Engineer: The target is a KaiB domain-containing protein: MSKYLLKLYVTGQSPRSHRAIANLKRICESTALPDYTIEIIDVLERPQVAELERILATPTLIKELPQPIRRIIGDLSDVEQVLLGLDLKPLDDSQSPSG

The starting binder is a nanobody, numbered sequentially along its chain: EVQLVESGGGLVQAGGSLRLSCAASGFTVSDYDMGWYRQAPGKQRVVVASILKGGWKIYSNSVKGRFTISRDNAKNTVYLQMNSLKPEDTAVYYCAKEVPDPDSPSPDDLNYWGQGTQVTVSS

Predicted starting complex, target first:
């Protein structure tokens, strides 16, 4: 299966957590991928999960599938860098290879 | 006028199921990001699930695999199917028409909210 599995780790209900979630929604709307399911993990509610995944800072977005695993740290404000880091294709395809 | 009316809450035993409905008027649900949020006593309102206008679904880790968000465009209604309910799911559940703005410090600032529906899960 070529589905994407994304997880976003945040800490509580801070403005930084809100920005990351809002940016994630915009990133999802900027891609031509099929419908996917994304999971949000609040490390205050699930500290054992964050420790096992070695989450050192929040917000952190992890693409677990497809391999390889990719991690983006920050509030996801640079949409193009996030798309490149997760190997996602933008909706506007002006050139075949992207950097 | 934007209106969101939640229904389907109630008292249920742990392990049970409920389906919440959010009937919308004044806008078309498929044109907007829509969400379900919950607020437990003494806590902040937190996202449970969102369905984006492009079809992507976002879930809190605490409900993934147990809850499913969906919409019925013909009825202009968003649903939250809640299975395998636990006492920690007890909260007032709110439907929201989302206005995602990363420059806003809180979704409460820009979202349109319903009145909420109480869900109580007994052990």
């Amino acid at each position: 299966m070529s589905k994407y599995l994304l997880k976003l780790y945040v800490t509580g209900q801070s403005p930084r957590s809100h920005r990351a979630i809002a940016n994630l929604k915009r990133i999802c709307e900027s891609t031509a991928l099929p419908d996917y399911t994304i999971e949000i993990i609040d490390v205050l509610e699930r500290p054992q999960v964050a420790e096992l995944e070695r989450i050192l800072a929040t917000p952190t977005l992890i693409k677990e599938l497809p391999q390889p695993i990719r991690r983006i740290i920050g509030d996801l404000s640079d949409v193009e860098q996030v798309l490149l880091g997760l190997d996602l294709k933008p909706l506007d395809d002006s050139q075949s290879p992207s950097g | 006028e934007v209106q969101l009316v939640e229904s389907g809450g109630g008292l249920v035993q742990a392990g049970g199921s409920l389906r919440l409905s959010c009937a919308a008027s004044g806008f078309t649900v498929s044109d907007y990001d829509m969400g379900w949020y919950r607020q437990a006593p003494g806590k902040q309102r937190v996202v449970v699930a969102s369905i984006l206008k492009g079809g992507w679904k976002i879930y809190s880790n605490s409900v993934k695999g147990r809850f499913t968000i969906s919409r019925d465009n013909a009825k202009n209604t968003v649903y939250l199917q809640m299975n395998s309910l636990k006492p920690e799911d007890t909260a007032v559940y709110y439907c929201a028409k989302e206005v995602p703005d990363p420059d806003s410090p809180s979704p409460d600032d820009l979202n349109y909210w319903g009145q909420g529906t109480q869900v109580t899960v007994s052990s």

Analyst: Every structure and change in binding discussed here is a computed prediction rather than a measurement.

Engineer: Tell me if mutating the binder's Ser50 to Ala, Lys57 to Ser and Glu98 to Thr compromises binding.

Analyst: Yes, predicted binding is badly compromised, so the starting design remains the parent. In it, Glu98 in CDR3 forms a salt bridge with target Lys25, which Ser50 in CDR2 just grazes, and Lys57 pairs its backbone with target Tyr36 and Ile38. Threonine cannot keep that bridge, a plausible cost, but the mutant has no reliable placement and no single mutation can be blamed.

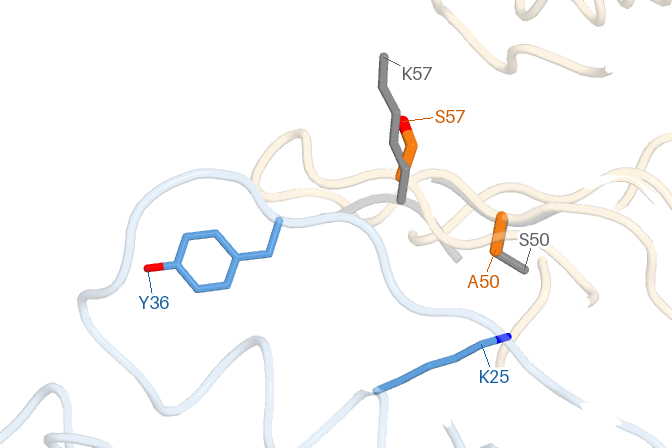
Lys57 to Ser and Ser50 to Ala are overlaid on the parent's pose, with old side chains gray, new ones orange, and target Lys25 and Tyr36 blue. These views use one predicted model apiece and draw its polar contacts as dashes; a bond that most other predictions lack is treated as absent in the text.

Engineer: Does combining Lys53 to Arg, Gly54 to Arg and Lys57 to Leu strengthen the binder's hold?

Analyst: Yes, it strengthens predicted binding, and this CDR2 mutant becomes the parent. Lys53 rests against target Glu29, whereas Arg53 forms a salt bridge with it. Gly54 only brushes target Asp35, while Arg54 reaches target Glu29 and Leu91. Leu57 keeps the backbone pairing with target Ile38. Positive charge around an acidic residue may help, though the mutations share the credit.

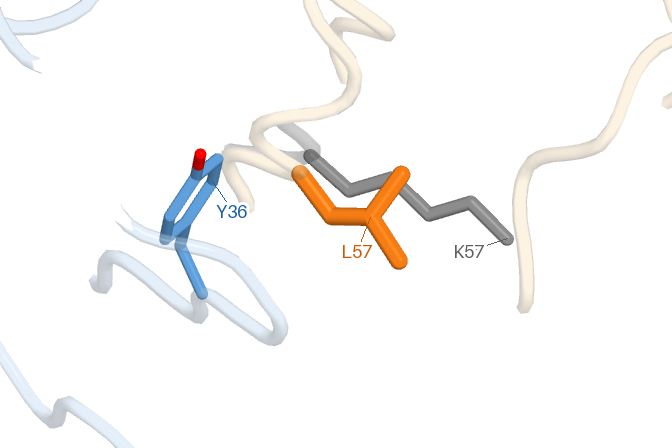
Lys57 to Leu is shown beside target Tyr36.

Engineer: Does Trp56 to Ser weaken or strengthen the association?

Analyst: It strengthens it in the model, and Ser56 is carried forward. The CDR2 tryptophan spreads over target Leu6, Cys28, Thr31, Tyr36 and Ile38 and hydrogen-bonds to the Cys28 backbone. Serine gives up most of that, sitting against Tyr36 and bonding to its backbone instead. A small polar group seems to suit this strand edge better than a broad ring.

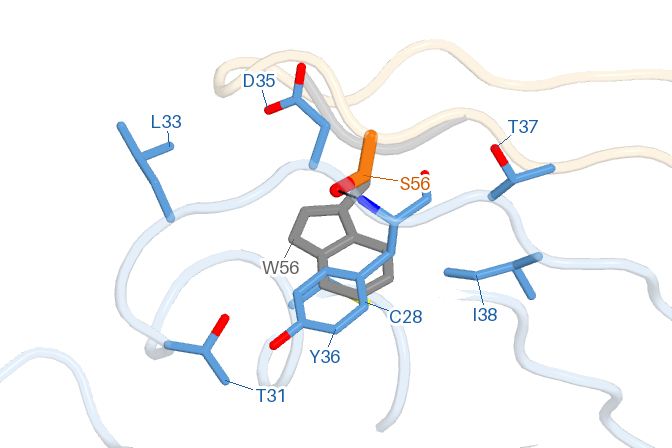
Trp56 to Ser is shown among target Cys28, Thr31, Tyr36 and Ile38.

Engineer: What happens to binding if we go with Ser50 to Gly, Arg54 to Tyr and Pro102 to Asp?

Analyst: It is predicted to get much weaker, so the parent stays. There, Ser50 skims target Lys25, Arg54 bonds to the backbone of target Glu29, and Pro102 in CDR3 lies against target Ala22, Asn23 and Arg26. Lost positive charge or looser loops could matter, but the mutant cannot be placed confidently enough to tell.

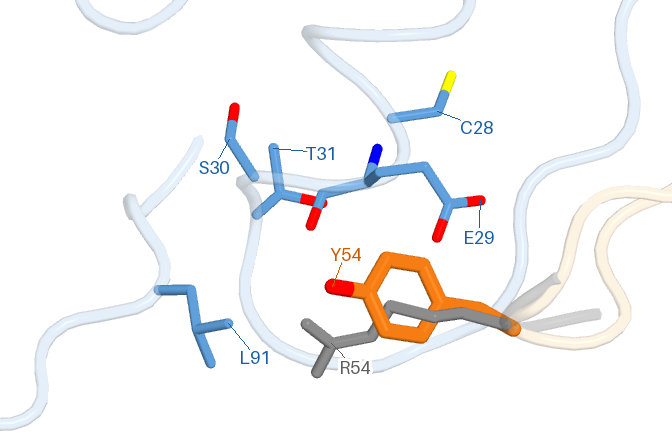
Arg54 to Tyr is overlaid on the parent's pose near target Cys28, Glu29 and Leu91.

Engineer: Rate Arg53 to Lys, Ser56 to Trp and Asp101 to Leu, together, as positive, negative or null for affinity.

Analyst: Strongly negative, by the prediction. Lys53 still touches target Glu29 but lacks the salt bridge. Trp56 trades the hydrogen bond to target Tyr36 for one to Cys28, and Leu101 in CDR3 loses a faint contact with target Ala22. Undoing the favorable serine probably contributes, though it may not explain the whole drop.

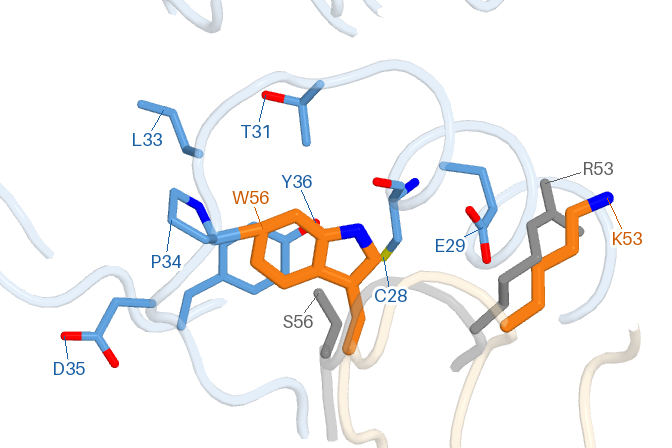
Ser56 to Trp and Arg53 to Lys are shown with target Cys28, Glu29, Pro34 and Tyr36.

Engineer: Tell me if Pro102 to Gln compromises binding.

Analyst: No, predicted binding is intact, though without a gain the parent keeps proline. Glutamine gives up the contacts with target Ala22, Asn23 and Arg26, and the binder's Pro100 comes away from target Ala22 and Lys25. This CDR3 packing against the helix apparently contributes little.

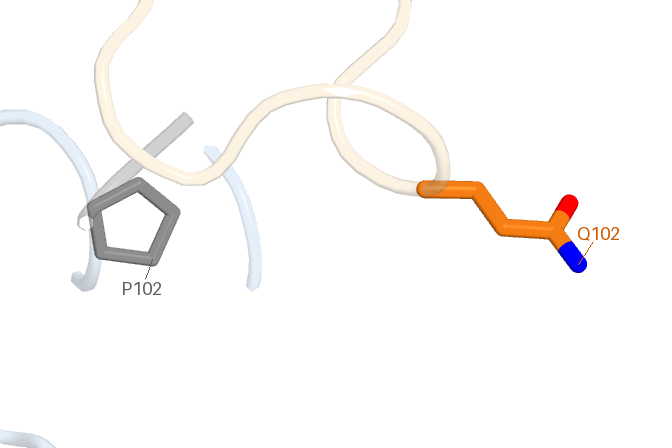
Pro102 to Gln is shown with the parent overlaid on the new pose and no target residue near enough to draw.

Engineer: Does Ile58 to Glu strengthen the hold on the target?

Analyst: No, modelled binding gets far weaker, and no trustworthy pose emerges. Ile58 in CDR2 nestles against target Lys25, Ile38 and Ile40. A carboxylate is probably costly to bury against those isoleucines, even with a lysine nearby.

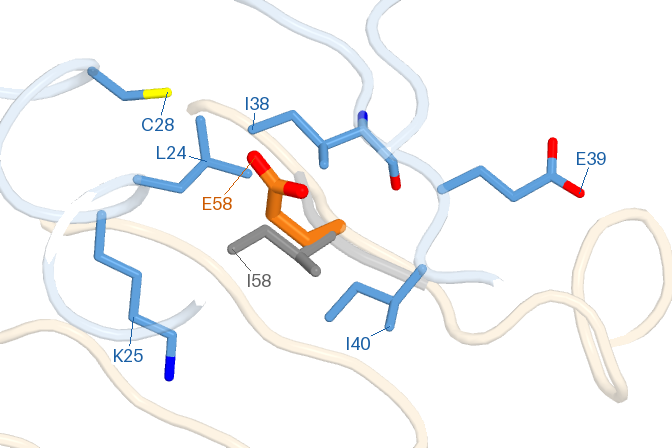
Ile58 to Glu is overlaid on the parent's pose beside target Lys25, Ile38 and Ile40.

Engineer: Does the Ser56 to Lys mutant weaken or strengthen the association?

Analyst: It is predicted to weaken it. Lysine leans on target Cys28 and drops serine's hydrogen bond to target Tyr36. Next door, the binder's Leu57 loses its backbone pairing with target Tyr36 and Ile38. Together with tryptophan, this suggests that large side chains fit poorly here.

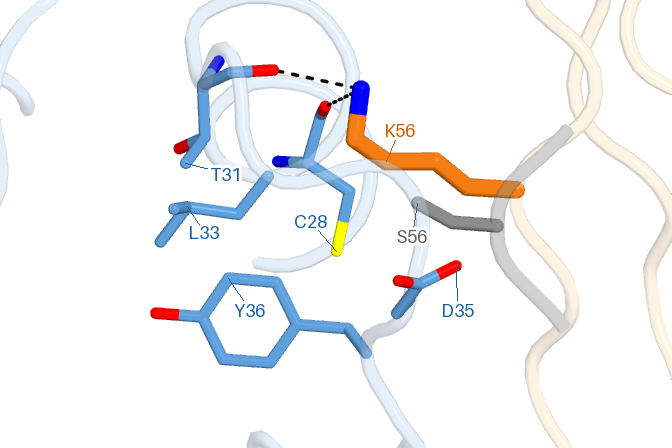
Ser56 to Lys is shown with target Cys28, Thr31 and Tyr36.

Engineer: What happens to binding with Arg54 to Val?

Analyst: It gets weaker in the model. Valine still touches target Glu29 but loses arginine's hydrogen bond to that residue's backbone and its contact with target Leu91. The short, nonpolar side chain probably lacks the reach and charge that suit this spot.

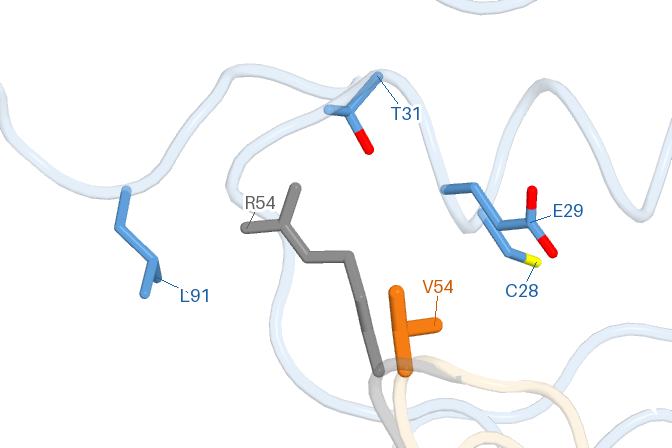
Arg54 to Val is shown with target Cys28, Glu29, Thr31 and Leu91.

Engineer: Rate Leu57 to Val as positive, negative or null for affinity.

Analyst: Null is the prediction, so leucine stays. Valine preserves the backbone hydrogen bonds to target Tyr36 and Ile38, as one might expect of a residue comfortable in strands. Its added contact with target Thr37 brings no evident benefit.

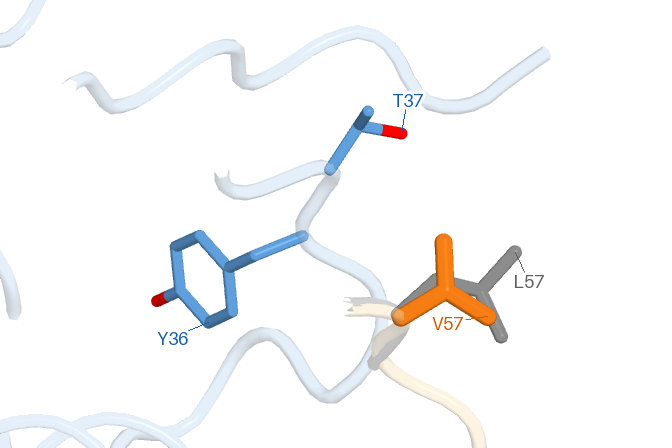
Leu57 to Val is shown beside target Tyr36 and Thr37.

Engineer: Tell me if Tyr59 to Gly compromises binding.

Analyst: No, computed binding holds about level, and the parent is unchanged. This CDR2 position pairs with target Ile38 and Ile40 through its backbone, which glycine also does. The ring seems dispensable, although a salt bridge gained between the binder's Lys64 and target Glu39 could mask a cost.

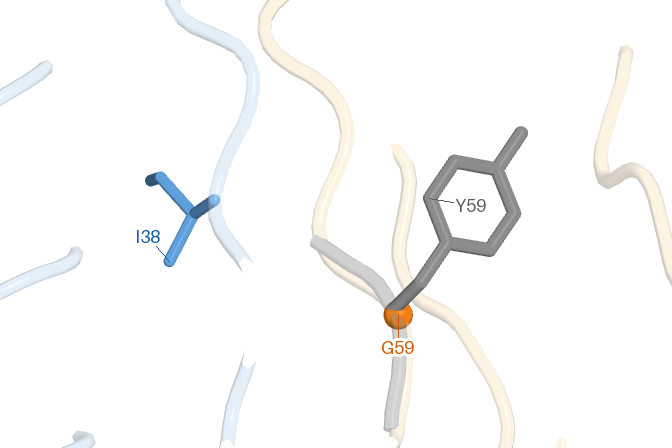
Tyr59 to Gly is shown beside target Ile38.

Engineer: Does Ser104 to Tyr strengthen how the binder holds on?

Analyst: Yes, it strengthens predicted binding, and this mutant becomes the parent. Neither residue makes lasting contact with the target from this CDR3 position, and the binder's Pro102 even loses touch with target Ala22. The contacts do not explain the gain.

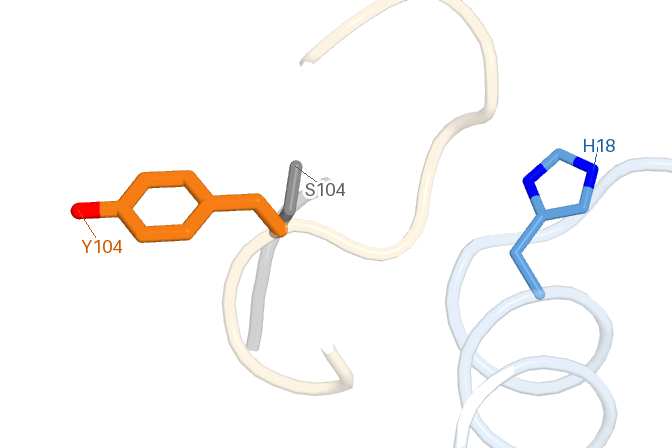
Ser104 to Tyr is shown with target His18.

Engineer: Does Pro105 to Arg weaken or strengthen the association?

Analyst: It weakens the modelled association. Pro105 in CDR3 lies against target His18 and Arg19, whereas arginine only grazes His18. The binder's Pro100 and Pro102 also lose contacts along that helix. Proline may hold the loop in shape, and a positive charge near target Arg19 may be unwelcome.

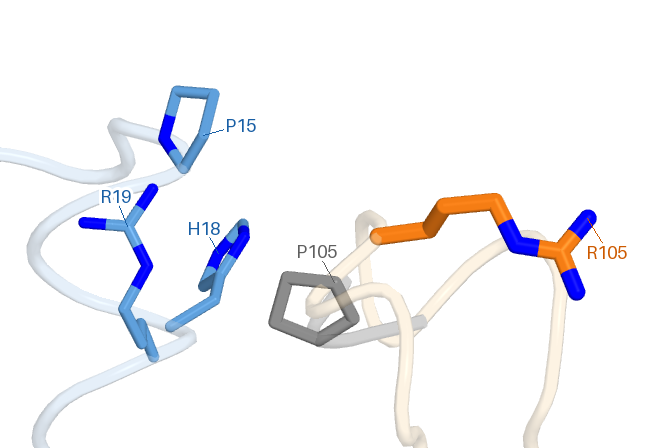
Pro105 to Arg is shown with target Pro15, His18 and Arg19.

Engineer: What happens if we go with Gly55 to Tyr?

Analyst: Predicted binding gets much weaker. Glycine brushes target Asp35 and tyrosine brushes target Pro34, but the larger change is further along CDR2, where Ser56 and Leu57 lose their hydrogen bonds to target Tyr36. Accommodating the ring probably pulls the loop off the strand edge.

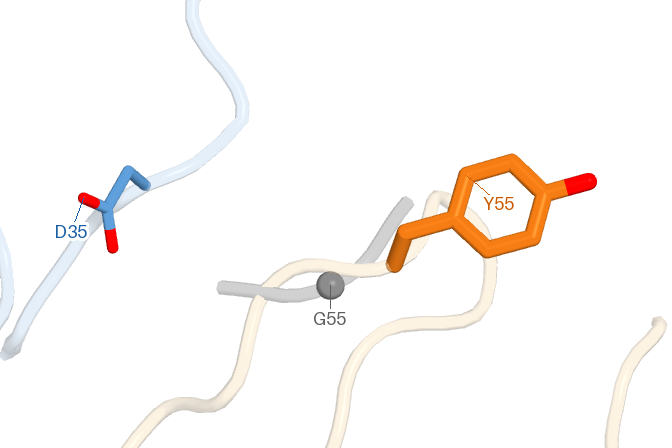
Gly55 to Tyr is shown beside target Asp35.

Engineer: Is Ser50 to Pro positive, negative or null for affinity?

Analyst: It is expected to be strongly negative. Serine's light touch on target Lys25 disappears and the binder shifts. Its Arg54 leaves target Glu29 and bonds to target Tyr36, while its Ser56 switches to backbone pairing with that tyrosine. Proline restricts the backbone and lacks an amide hydrogen, so it may distort the start of CDR2.

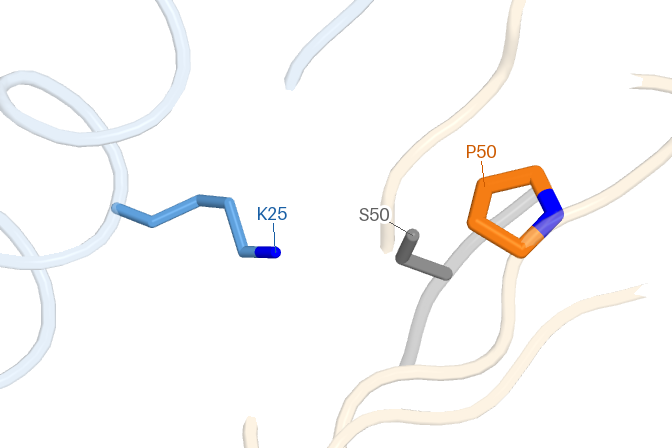
Ser50 to Pro is shown with target Lys25.

Engineer: Tell me if Asp101 to Glu compromises binding.

Analyst: No, predicted binding is about the same, and the parent keeps aspartate. Asp101 hardly reaches target Ala22, while the longer glutamate forms a salt bridge with target Arg26. The cost of shedding water and ordering flexible side chains may cancel that attraction.

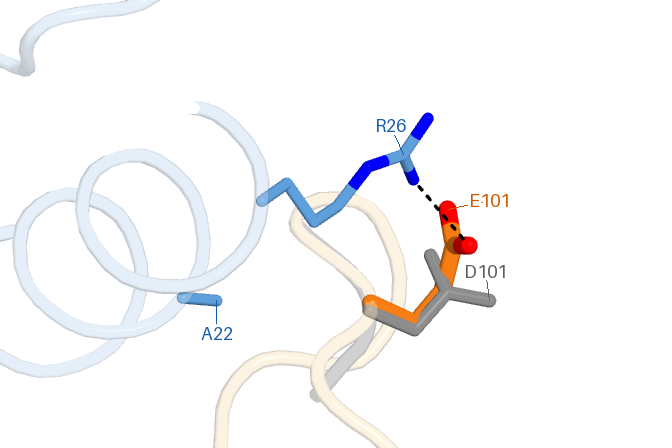
Asp101 to Glu is shown with target Ala22 and Arg26.

Engineer: Does Gly55 to Asn strengthen the binder's hold?

Analyst: No, modelled binding stays roughly where it is, so glycine remains. Asparagine makes the same glancing contact with target Asp35 and, unlike tyrosine, leaves the neighboring hydrogen bonds in place. It is smaller than tyrosine and readily adopts glycine-like turn shapes, which may explain the tolerance.

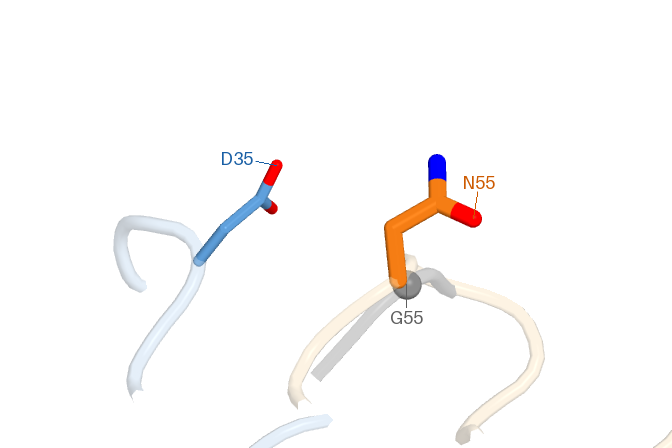
Gly55 to Asn is shown beside target Asp35.

Engineer: Does the mutant with Arg53 to Lys, Arg54 to Asn and Leu57 to Lys weaken or strengthen the association?

Analyst: It weakens it, according to the prediction. Lys53 keeps a salt bridge with target Glu29, and Lys57 keeps the backbone pairing. Asn54 leaves Glu29 for target Pro34 and the backbone of target Cys28. A cost from losing Arg54 would agree with the valine result there, but these mutations are not separated.

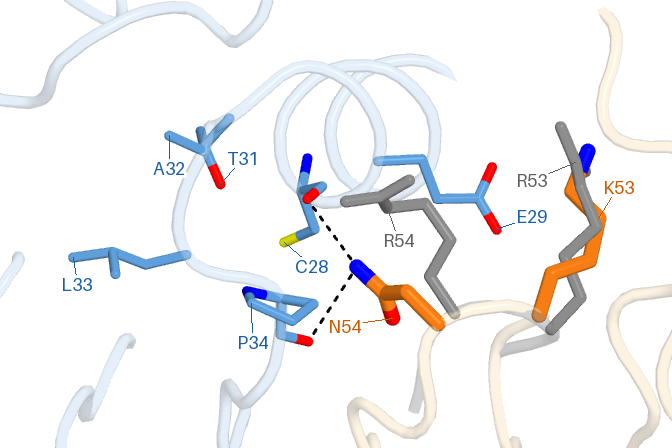
Arg54 to Asn and Arg53 to Lys are shown with target Cys28, Glu29 and Pro34.

Engineer: What happens to binding with Leu57 to Met?

Analyst: It is predicted to get weaker. Methionine keeps leucine's backbone bonds to target Tyr36 and Ile38, so the contacts offer no explanation. Since valine is tolerated, a branched side chain may steady this strand better than a flexible one.

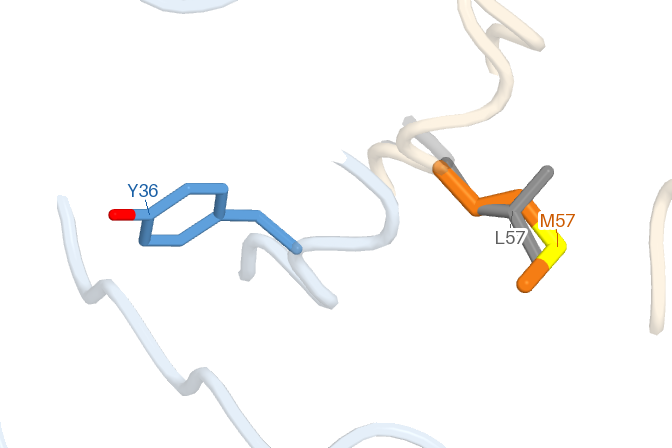
Leu57 to Met is shown beside target Tyr36.

Engineer: Which design comes out best overall?

Analyst: It carries Lys53 to Arg, Gly54 to Arg, Trp56 to Ser, Lys57 to Leu and Ser104 to Tyr. Its predicted binding is far better than the starting design's, and its interface is modelled with confidence.

Its sequence is: EVQLVESGGGLVQAGGSLRLSCAASGFTVSDYDMGWYRQAPGKQRVVVASILRRGSLIYSNSVKGRFTISRDNAKNTVYLQMNSLKPEDTAVYYCAKEVPDPDYPSPDDLNYWGQGTQVTVSS

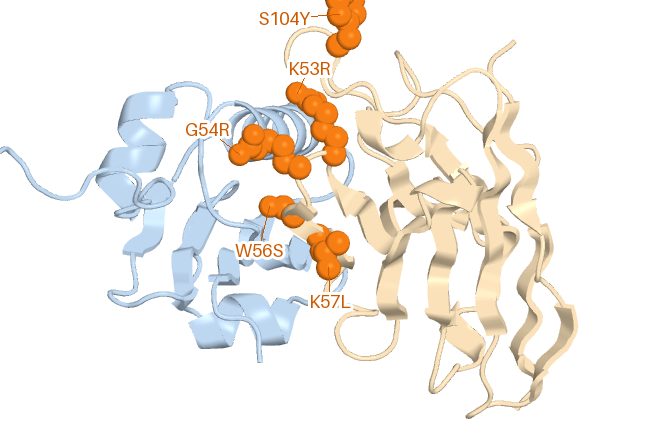
The whole final complex is shown with the target pale blue, the binder pale orange, and side chains that differ from the start as orange spheres.

Engineer: What does this target want from a binder?

Analyst: The predictions favor a CDR2 that lies along the target's strand, with binder positions 57 and 59 pairing their backbones with target Tyr36, Ile38 and Ile40. Leucine or valine suits 57, while 59 can do without its ring. Between them, hydrophobic Ile58 covers the target's isoleucines. Small, polar serine is preferred at 56, glycine or asparagine at 55, and arginines at 53 and 54 beside target Glu29, with the clearer evidence for 54.

The binder's framework Asn61 bonds to target Glu39 and Arg46, and its Glu98 pairs with target Lys25, though neither is tested alone. In CDR3, the predictions favor Pro105 against the target's helix and, for unclear reasons, Tyr104, while 101 and 102 tolerate some change.

They disfavor a bulky ring at 55, large side chains at 56, methionine at 57, negative charge at 58, arginine at 105 and proline at 50, where serine is the safest choice. Overall, they reward keeping the strand pairing intact more consistently than adding side-chain contacts.